Side-chain changes in a nanobody against a sulfur carrier protein

The surface this nanobody covers is a largely hydrophobic patch of beta strands, bordered by loops and charged side chains. It belongs to the molybdopterin synthase sulfur carrier subunit from Verrucomicrobiota. Every structure and binding verdict here comes from computation, not experiment.

Target sequence: MTVKILFFSLLREIVGKEEVELQVNFEPCTVGSILNQVYIQWPSLKDWDSSILISLDLDYVNREVEVVDGQVIALMPPLQGG

Starting nanobody: QVQLVESGGGLVQVGGSLRLSCVVSGSSSRFLLIGWYRQAPGKRREMVADIFFTGFTGYAGSVKGRFTISRDNAKKTSYLQMNNVKPEDTGVYYCRLRSRNSYWGQGTQVTVSS

Predicted complex (target, then binder):
């Protein structure tokens, strides 16, 4: 399945992109398992792991929430408003 | 099908104000990230401002402090309040919805006159 990930603020700067699409083929496919794959590709993001806010579509979520094909994950730094 | 319709463009004097609106319609339930972009003649389309469904905003440096983006999730509408406009703000303003897919509006012309 394919998951789109949006990056905001300084996370966008670390990745160098506003968004990416990842191919993921593991079960269970959770927010946490997808983040682990993201951290393998961009290790500097892991330094922010305890601080980032995560949404799945229109909801804030924790790492145990299951992800299905066509959903969008957004990663936001701790709250600045900008 | 998702459609974006911009409105509110027109002629505005330097130092004046203008409010643009973008209404999103269609079957999409994911009004995630809505943004405004502009394109002046002979230039590349550039980001002006965006706002995430949580209220998290971003602005281009050239408009920071002068423009304010907002959204009304119930109406699936975004607004761009343009204050203290300058000649370099002239261009076609497009809204863009970024969700699973990316959608663009048709654009609305803003012309700043002295």
């Amino acid at each position: 399945m394919t998951v789109k990930i949006l990056f905001f603020s300084l996370l966008r700067e670390i990745v160098g992109k506003e968004e990416v699409e990842l191919q993921v083929n593991f079960e269970p496919c959770t927010v946490g398992s997808i983040l682990n794959q993201v951290y393998i590709q961009w290790p500097s993001l892991k330094d922010w792991d305890s601080s980032i806010l995560i949404s799945l579509d229109l909801d804030y979520v924790n790492r145990e929430v299951e992800v299905v094909d066509g959903q969008v994950i957004a990663l936001m730094p701790p709250l600045q408003g900008g | 099908q998702v459609q974006l319709v911009e409105s509110g463009g027109g002629l505005v004097q330097v130092g004046g104000s203008l409010r643009l609106s973008c209404v999103v319609s269609g079957s999409s339930s994911r009004f995630l990230l809505i943004g405004w972009y502009r394109q002046a003649p002979g230039k590349r389309r550039e980001m002006v401002a965006d706002i995430f469904f949580t209220g998290f905003t971003g602005y281009a440096g050239s408009v920071k402090g002068r423009f304010t983006i907002s959204r009304d999730n119930a109406k699936k509408t975004s607004y761009l309040q343009m204050n203290n406009v300058k000649p370099e703000d002239t261009g076609v303003y497009y809204c863009r919805l970024r969700s699973r897919n990316s959608y663009w509006g048709q654009g609305t012309q803003v012309t700043v006159s002295s």

Residues are numbered sequentially along each chain, not by an antibody scheme. All changes are in the binder, and each step starts from the baseline, the best design so far.

Binder T54 rests on target Y60, while binder R100 touches target G70 and makes a backbone hydrogen bond to target K4. What does T54->I/R100->S do?

Prediction: The modelled interaction gets weaker, with no reliable binding pose. Shortening R100 may cost packing, but the two changes cannot be separated.

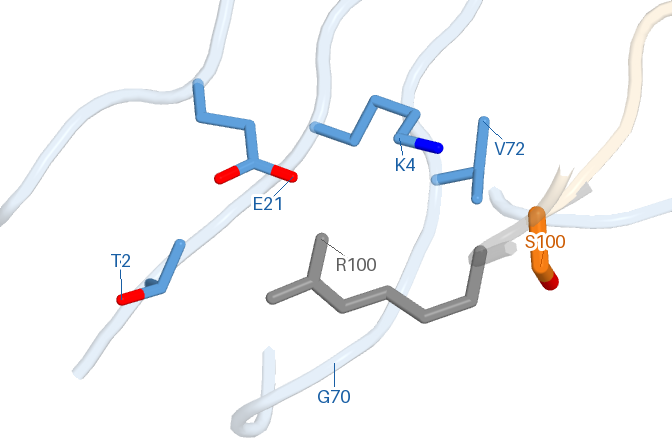
R100->S near target K4, G70 and V72, with the old side chain gray, the new one orange and target residues blue. Throughout, dashed lines are the polar contacts of just the one model drawn; the discussion ignores those that don't recur across predictions.

In CDR2, F52 covers target F8, A74 and M76, and binder T57 grazes target G81 and G82. How does F52->L/T57->A fare?

Prediction: Predicted binding is about the same, so the baseline stays. L52 keeps only target M76, and A57 has no lasting contact. New salt bridges elsewhere may offset the lost packing.

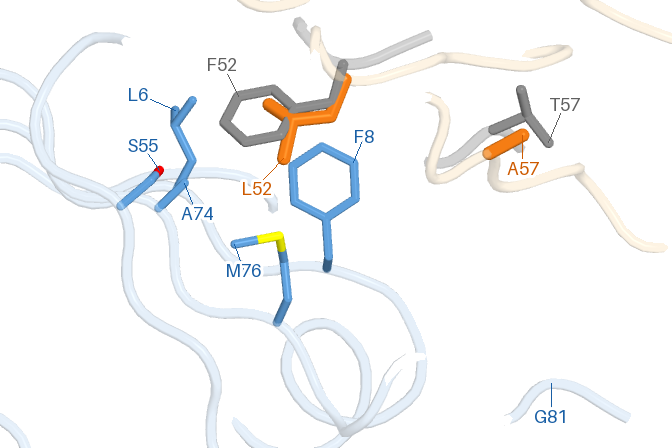
F52->L/T57->A with target F8, A74, M76 and G81.

S29 in CDR1 has no steady partner, and the backbone of S99 in CDR3 hydrogen-bonds to target K4. What follows from S29->R/S99->I?

Prediction: This is a poorer predicted binder. Both side chains grow, but the complex is too uncertain for contacts to explain the result.

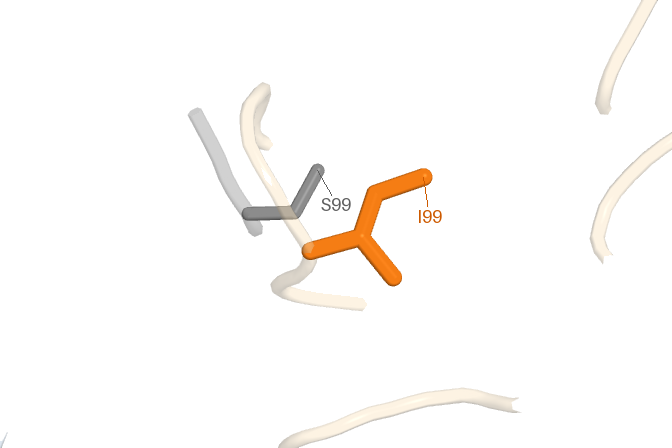
The binder's S99->I change.

Binder D50 makes no stable contact, while F52 lies on target F8, A74 and M76. What is the effect of D50->N/F52->Y?

Prediction: The predicted effect is negative, and no dependable pose emerges. A hydroxyl on the hydrophobic patch, the lost negative charge, or both could be responsible.

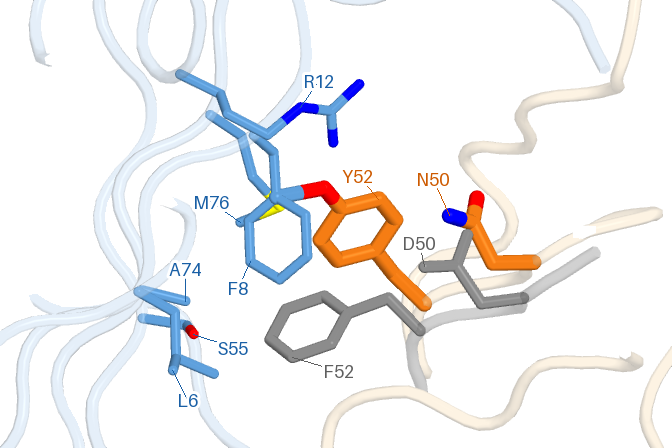
D50->N/F52->Y with target F8, R12, A74 and M76.

Binder F53 sits against target S55, D57 and L58; binder N101 skims target K4, and D50 has no regular partner. What about D50->L/F53->P/N101->F?

Prediction: Predicted binding is far weaker, with no trustworthy placement. Proline removes an aromatic ring and constrains the CDR2 backbone, a plausible cost, though the other changes may contribute.

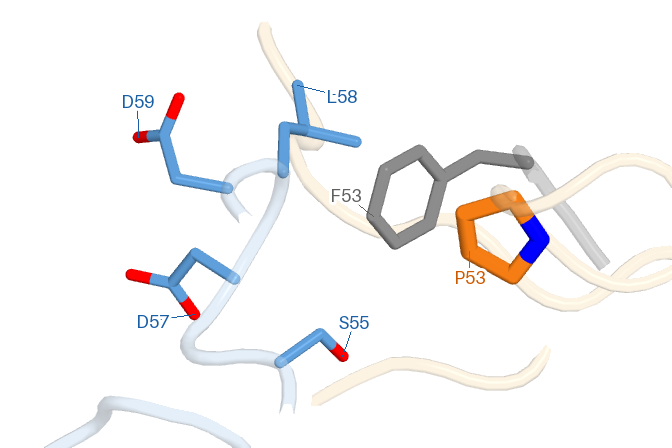
F53->P laid onto the earlier design's pose, beside target S55, D57 and L58.

What does F52->L do alone, replacing the ring that meets target F8, A74 and M76?

Prediction: The modelled interaction is essentially unchanged, and the starting design remains the baseline. Leucine reaches all three residues, suggesting that this hydrophobic site does not require an aromatic ring.

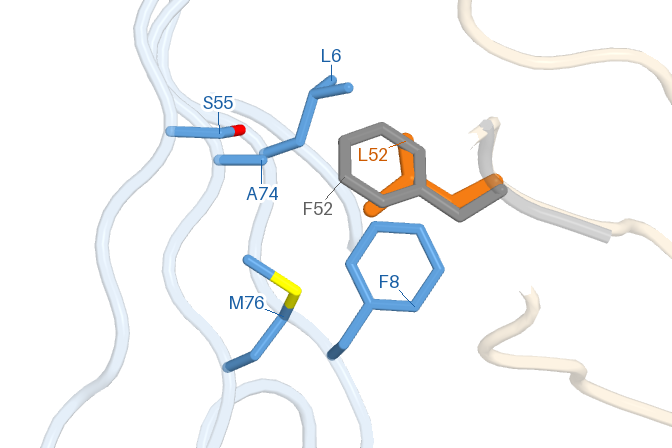
F52->L with target F8, A74 and M76.

R98 in CDR3 forms salt bridges with target E18 and E19. What happens when it changes along with that same ring, in F52->L/R98->T?

Prediction: This is a better predicted binder and becomes the baseline. L52 keeps the ring's partners, and T98 meets target K4. Binder R96 now pairs with target E19, and binder D50 with target R12. Since F52->L alone is neutral, R98->T appears to make the difference, perhaps by giving R96 room at the acidic pair.

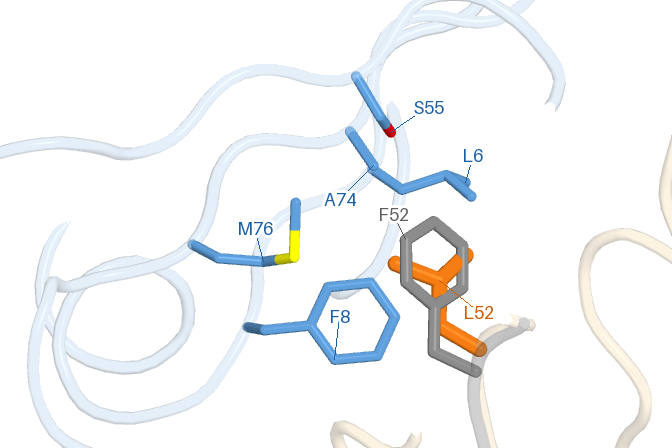
F52->L among target L6, F8, A74 and M76.

Binder F56 contacts target F8, M76, P77 and Q80. Binder G58 only brushes target R12, as S99 does target K4 and V72. How does F56->R/G58->D/S99->D compare?

Prediction: Predicted binding is stronger, and all three changes carry forward. R56 lies along target F8, M76, P77 and L79 and hydrogen-bonds to the P77 backbone. D58 meets target F8 and S9 and forms a salt bridge with R12, while D99 bonds through its backbone to target K4. The added polar pairing probably helps, though no single change can be credited.

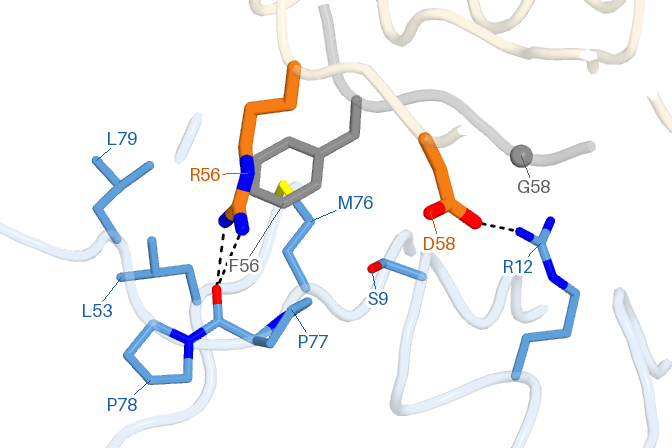
F56->R/G58->D with target S9, R12, M76, P77 and L79.

Binder T54 touches target Y60, R56 bonds to target P77, and D58 pairs with target R12. What does T54->G/R56->M/D58->Q bring?

Prediction: The modelled interaction gets weaker. G54 hardly reaches target Y60, M56 keeps much of the packing but loses target P77, and Q58 trades the salt bridge for a hydrogen bond to the target S9 backbone. Any of these losses could matter.

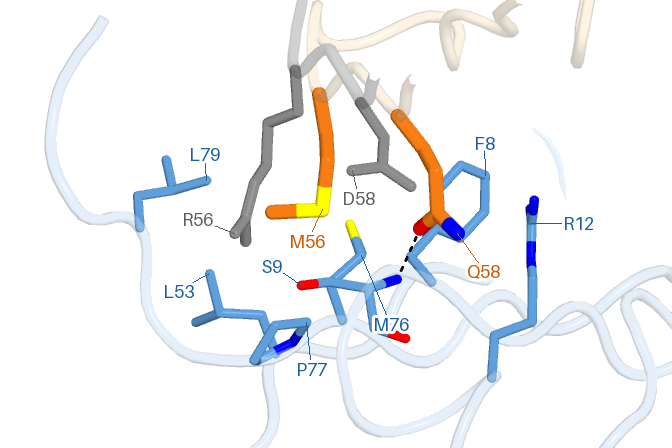
R56->M/D58->Q with target F8, S9, R12 and P77.

Binder S28 has no steady contact, R56 spans target F8, M76, P77 and L79, and N101 grazes target K4. What comes of S28->N/R56->L/N101->G?

Prediction: A poorer predicted binder results. L56 retains only target F8 and M76, while N28 and G101 add no contacts. Lost reach at position 56 is a likely reason, though it is not isolated here.

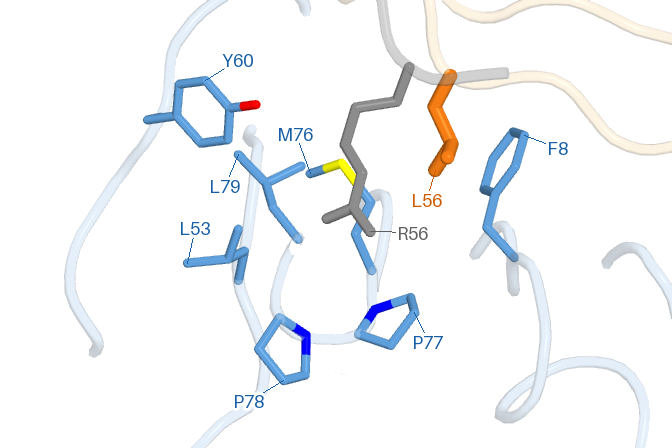
R56->L with target F8, M76, P77 and L79.

Binder L32 nestles against target L6, L58 and V72. R100 contacts target K4, G70 and V72 and pairs with target E21. How does L32->D/R100->T turn out?

Prediction: The predicted effect is strongly negative, leaving no credible pose. Burying a carboxylate among hydrophobic side chains is probably costly, and losing the arginine may add to that.

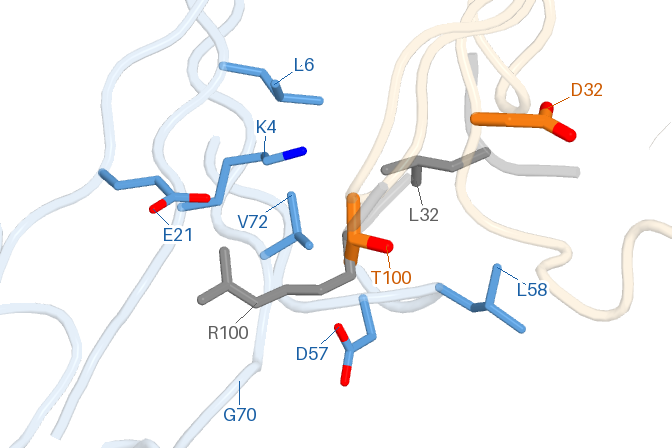
L32->D/R100->T with target L6, E21, L58 and V72.

F31 in CDR1 makes no lasting contact with the target. What does F31->L do?

Prediction: The modelled interaction gets stronger, and this becomes the baseline. L31 has no steady partner either, so direct contacts do not explain the gain. Binder L32 picks up target D57 and binder L33 picks up target L6, so the loop may settle differently.

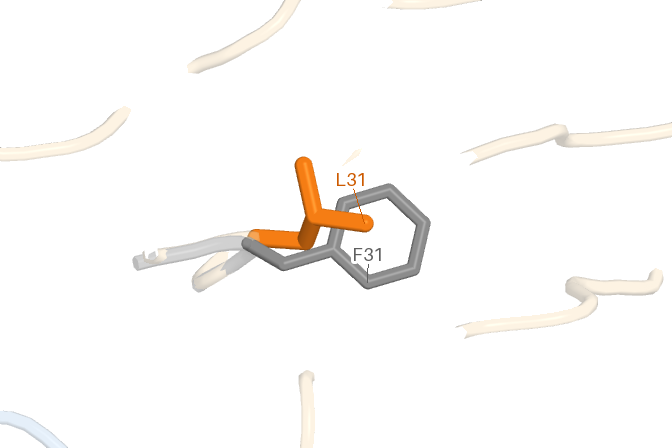
The binder's F31->L change.

Binder D50 pairs with target R12, and the D99 backbone bonds to target K4. What is expected of D50->P/D99->S?

Prediction: Predicted binding is weaker. S99 keeps the backbone bond, but P50 touches target F8 in place of the salt bridge, and binder R30 loses target D57. The two missing charge pairs may account for the decline.

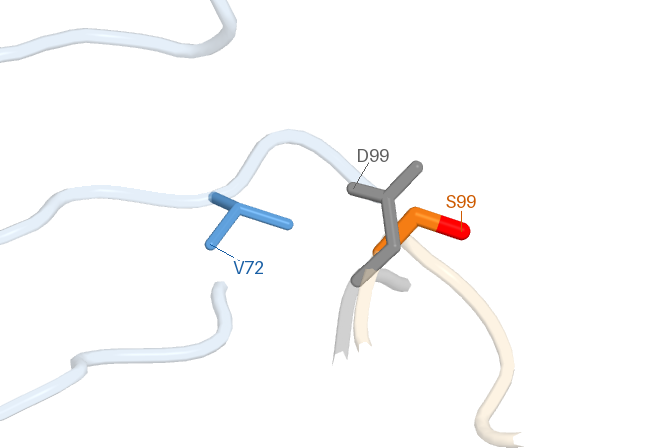
D99->S beside target V72.

Binder R56 runs along target F8, M76, P77 and L79, bonding to the P77 backbone. What happens with R56->V?

Prediction: This is a far poorer predicted binder. V56 reaches only target F8 and M76. This single change isolates the arginine, whose value likely lies in its long stem and a hydrogen-bonding tip that methionine and leucine also lack.

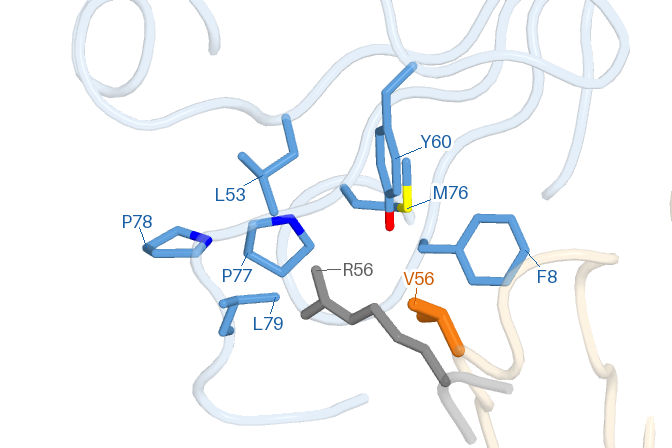
R56->V with target F8, M76, P77 and L79.

Binder L33 touches target L6 and F8, L52 touches target F8 and M76, and R56 extends to target P77 and L79. How does L33->W/L52->I/R56->A fare?

Prediction: The modelled interaction gets much weaker. W33 adds target F7 and I52 keeps the same partners, but A56 meets only target G82. Losing the arginine probably contributes, as it does with valine.

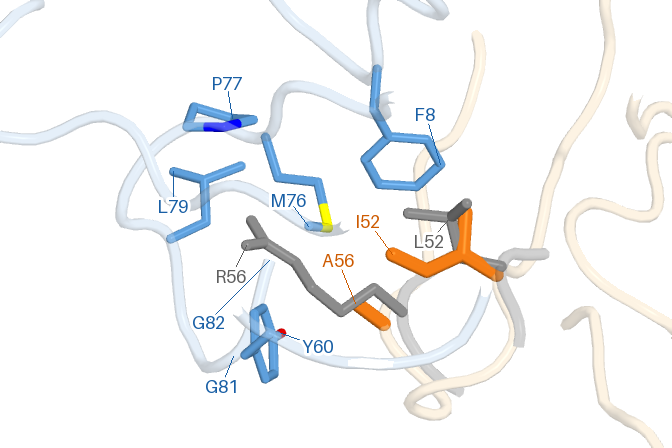
L52->I/R56->A with target F8, M76, P77 and G82.

Binder D50 pairs with target R12, R96 pairs with target E18 and E19, and R100 contacts target K4 and G70. What does D50->E/R96->Y/R100->T produce?

Prediction: Predicted binding is much weaker, and the pose is unresolved. Tyrosine cannot replace arginine's salt bridges, which is one possible cause among the three changes.

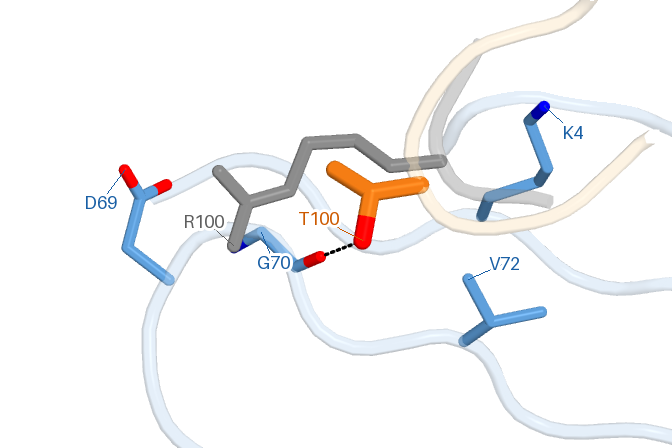
R100->T with target K4, D69, G70 and V72.

Binder T57 lightly touches target F8. What is the effect of T57->A?

Prediction: The predicted effect is roughly neutral, and the baseline stays. A57 also just grazes target F8, suggesting that this side chain contributes little.

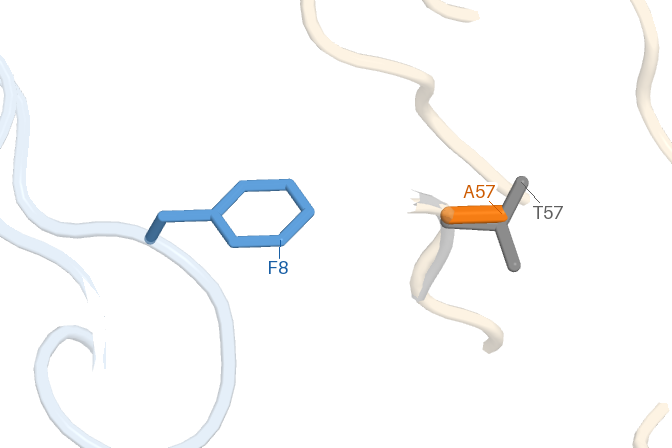
T57->A beside target F8.

Binder L52 lies on target F8 and M76, and R100 meets target K4 and G70. What follows from L52->E/R100->S?

Prediction: The variant is a much poorer predicted binder and cannot be placed reliably. A charge probably suits this hydrophobic site badly, although the change at R100 may share responsibility.

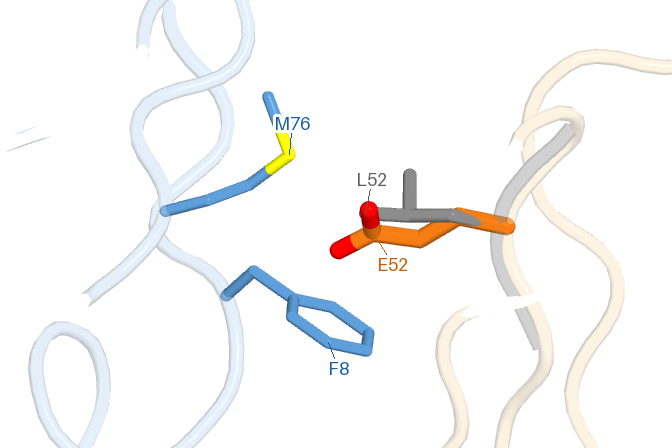
L52->E laid onto the earlier design's pose, beside target F8 and M76.

Binder L32 contacts target L6, D57 and L58, while S102 skims target K4 and E19. How does L32->S/S102->Y compare?

Prediction: The predicted effect is large and negative, with no dependable pose. Serine, like aspartate, may forfeit hydrophobic packing at position 32, but the bulky tyrosine could also interfere.

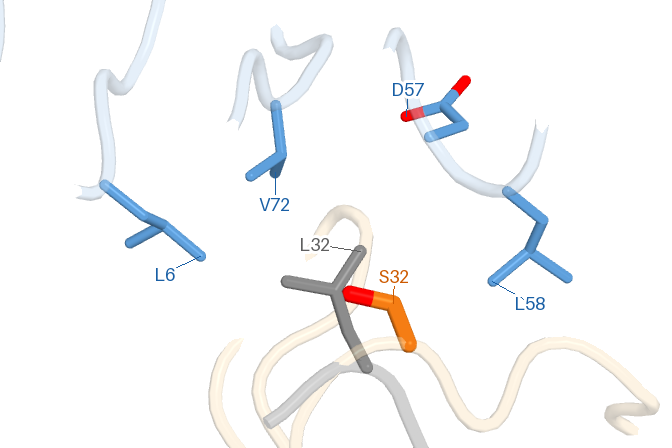
L32->S with target L6, D57, L58 and V72.

The best design overall carries F31->L/F52->L/F56->R/G58->D/R98->T/S99->D. It is a far better predicted binder than the start, and its interface is modelled with moderate confidence.

Final sequence: QVQLVESGGGLVQVGGSLRLSCVVSGSSSRLLLIGWYRQAPGKRREMVADILFTGRTDYAGSVKGRFTISRDNAKKTSYLQMNNVKPEDTGVYYCRLTDRNSYWGQGTQVTVSS

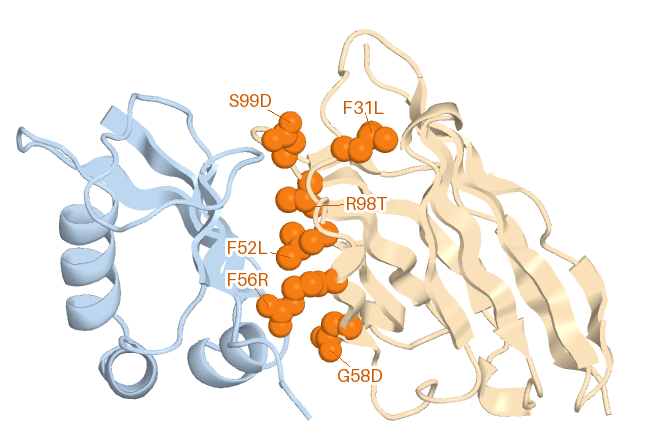
The final complex, with the target pale blue, the binder pale orange and side chains that differ from the start as orange spheres.

The predictions favor a hydrophobic center, with binder L32, L33, L52 and F53 covering target L6, F8, L58 and M76. Position 52 accepts leucine or phenylalanine, and leucine is preferred to phenylalanine at 31, apparently indirectly. The clearest single preference is arginine at 56, long enough to reach target L79 and able to bond to the target P77 backbone.

Around that center, the favored designs match charges: binder D50 and D58 face target R12, binder R96 faces target E18 and E19, and binder R30 faces target D57. In CDR3, they have the smaller threonine at 98 and backbone bonds from D99 and R100 to target K4.

The predictions argue against shortening R56. Less certainly, since these changes come only in combinations, they disfavor polar or charged residues at 32 and 52, proline at 50 or 53, and replacing D50, D58, R96 or R100.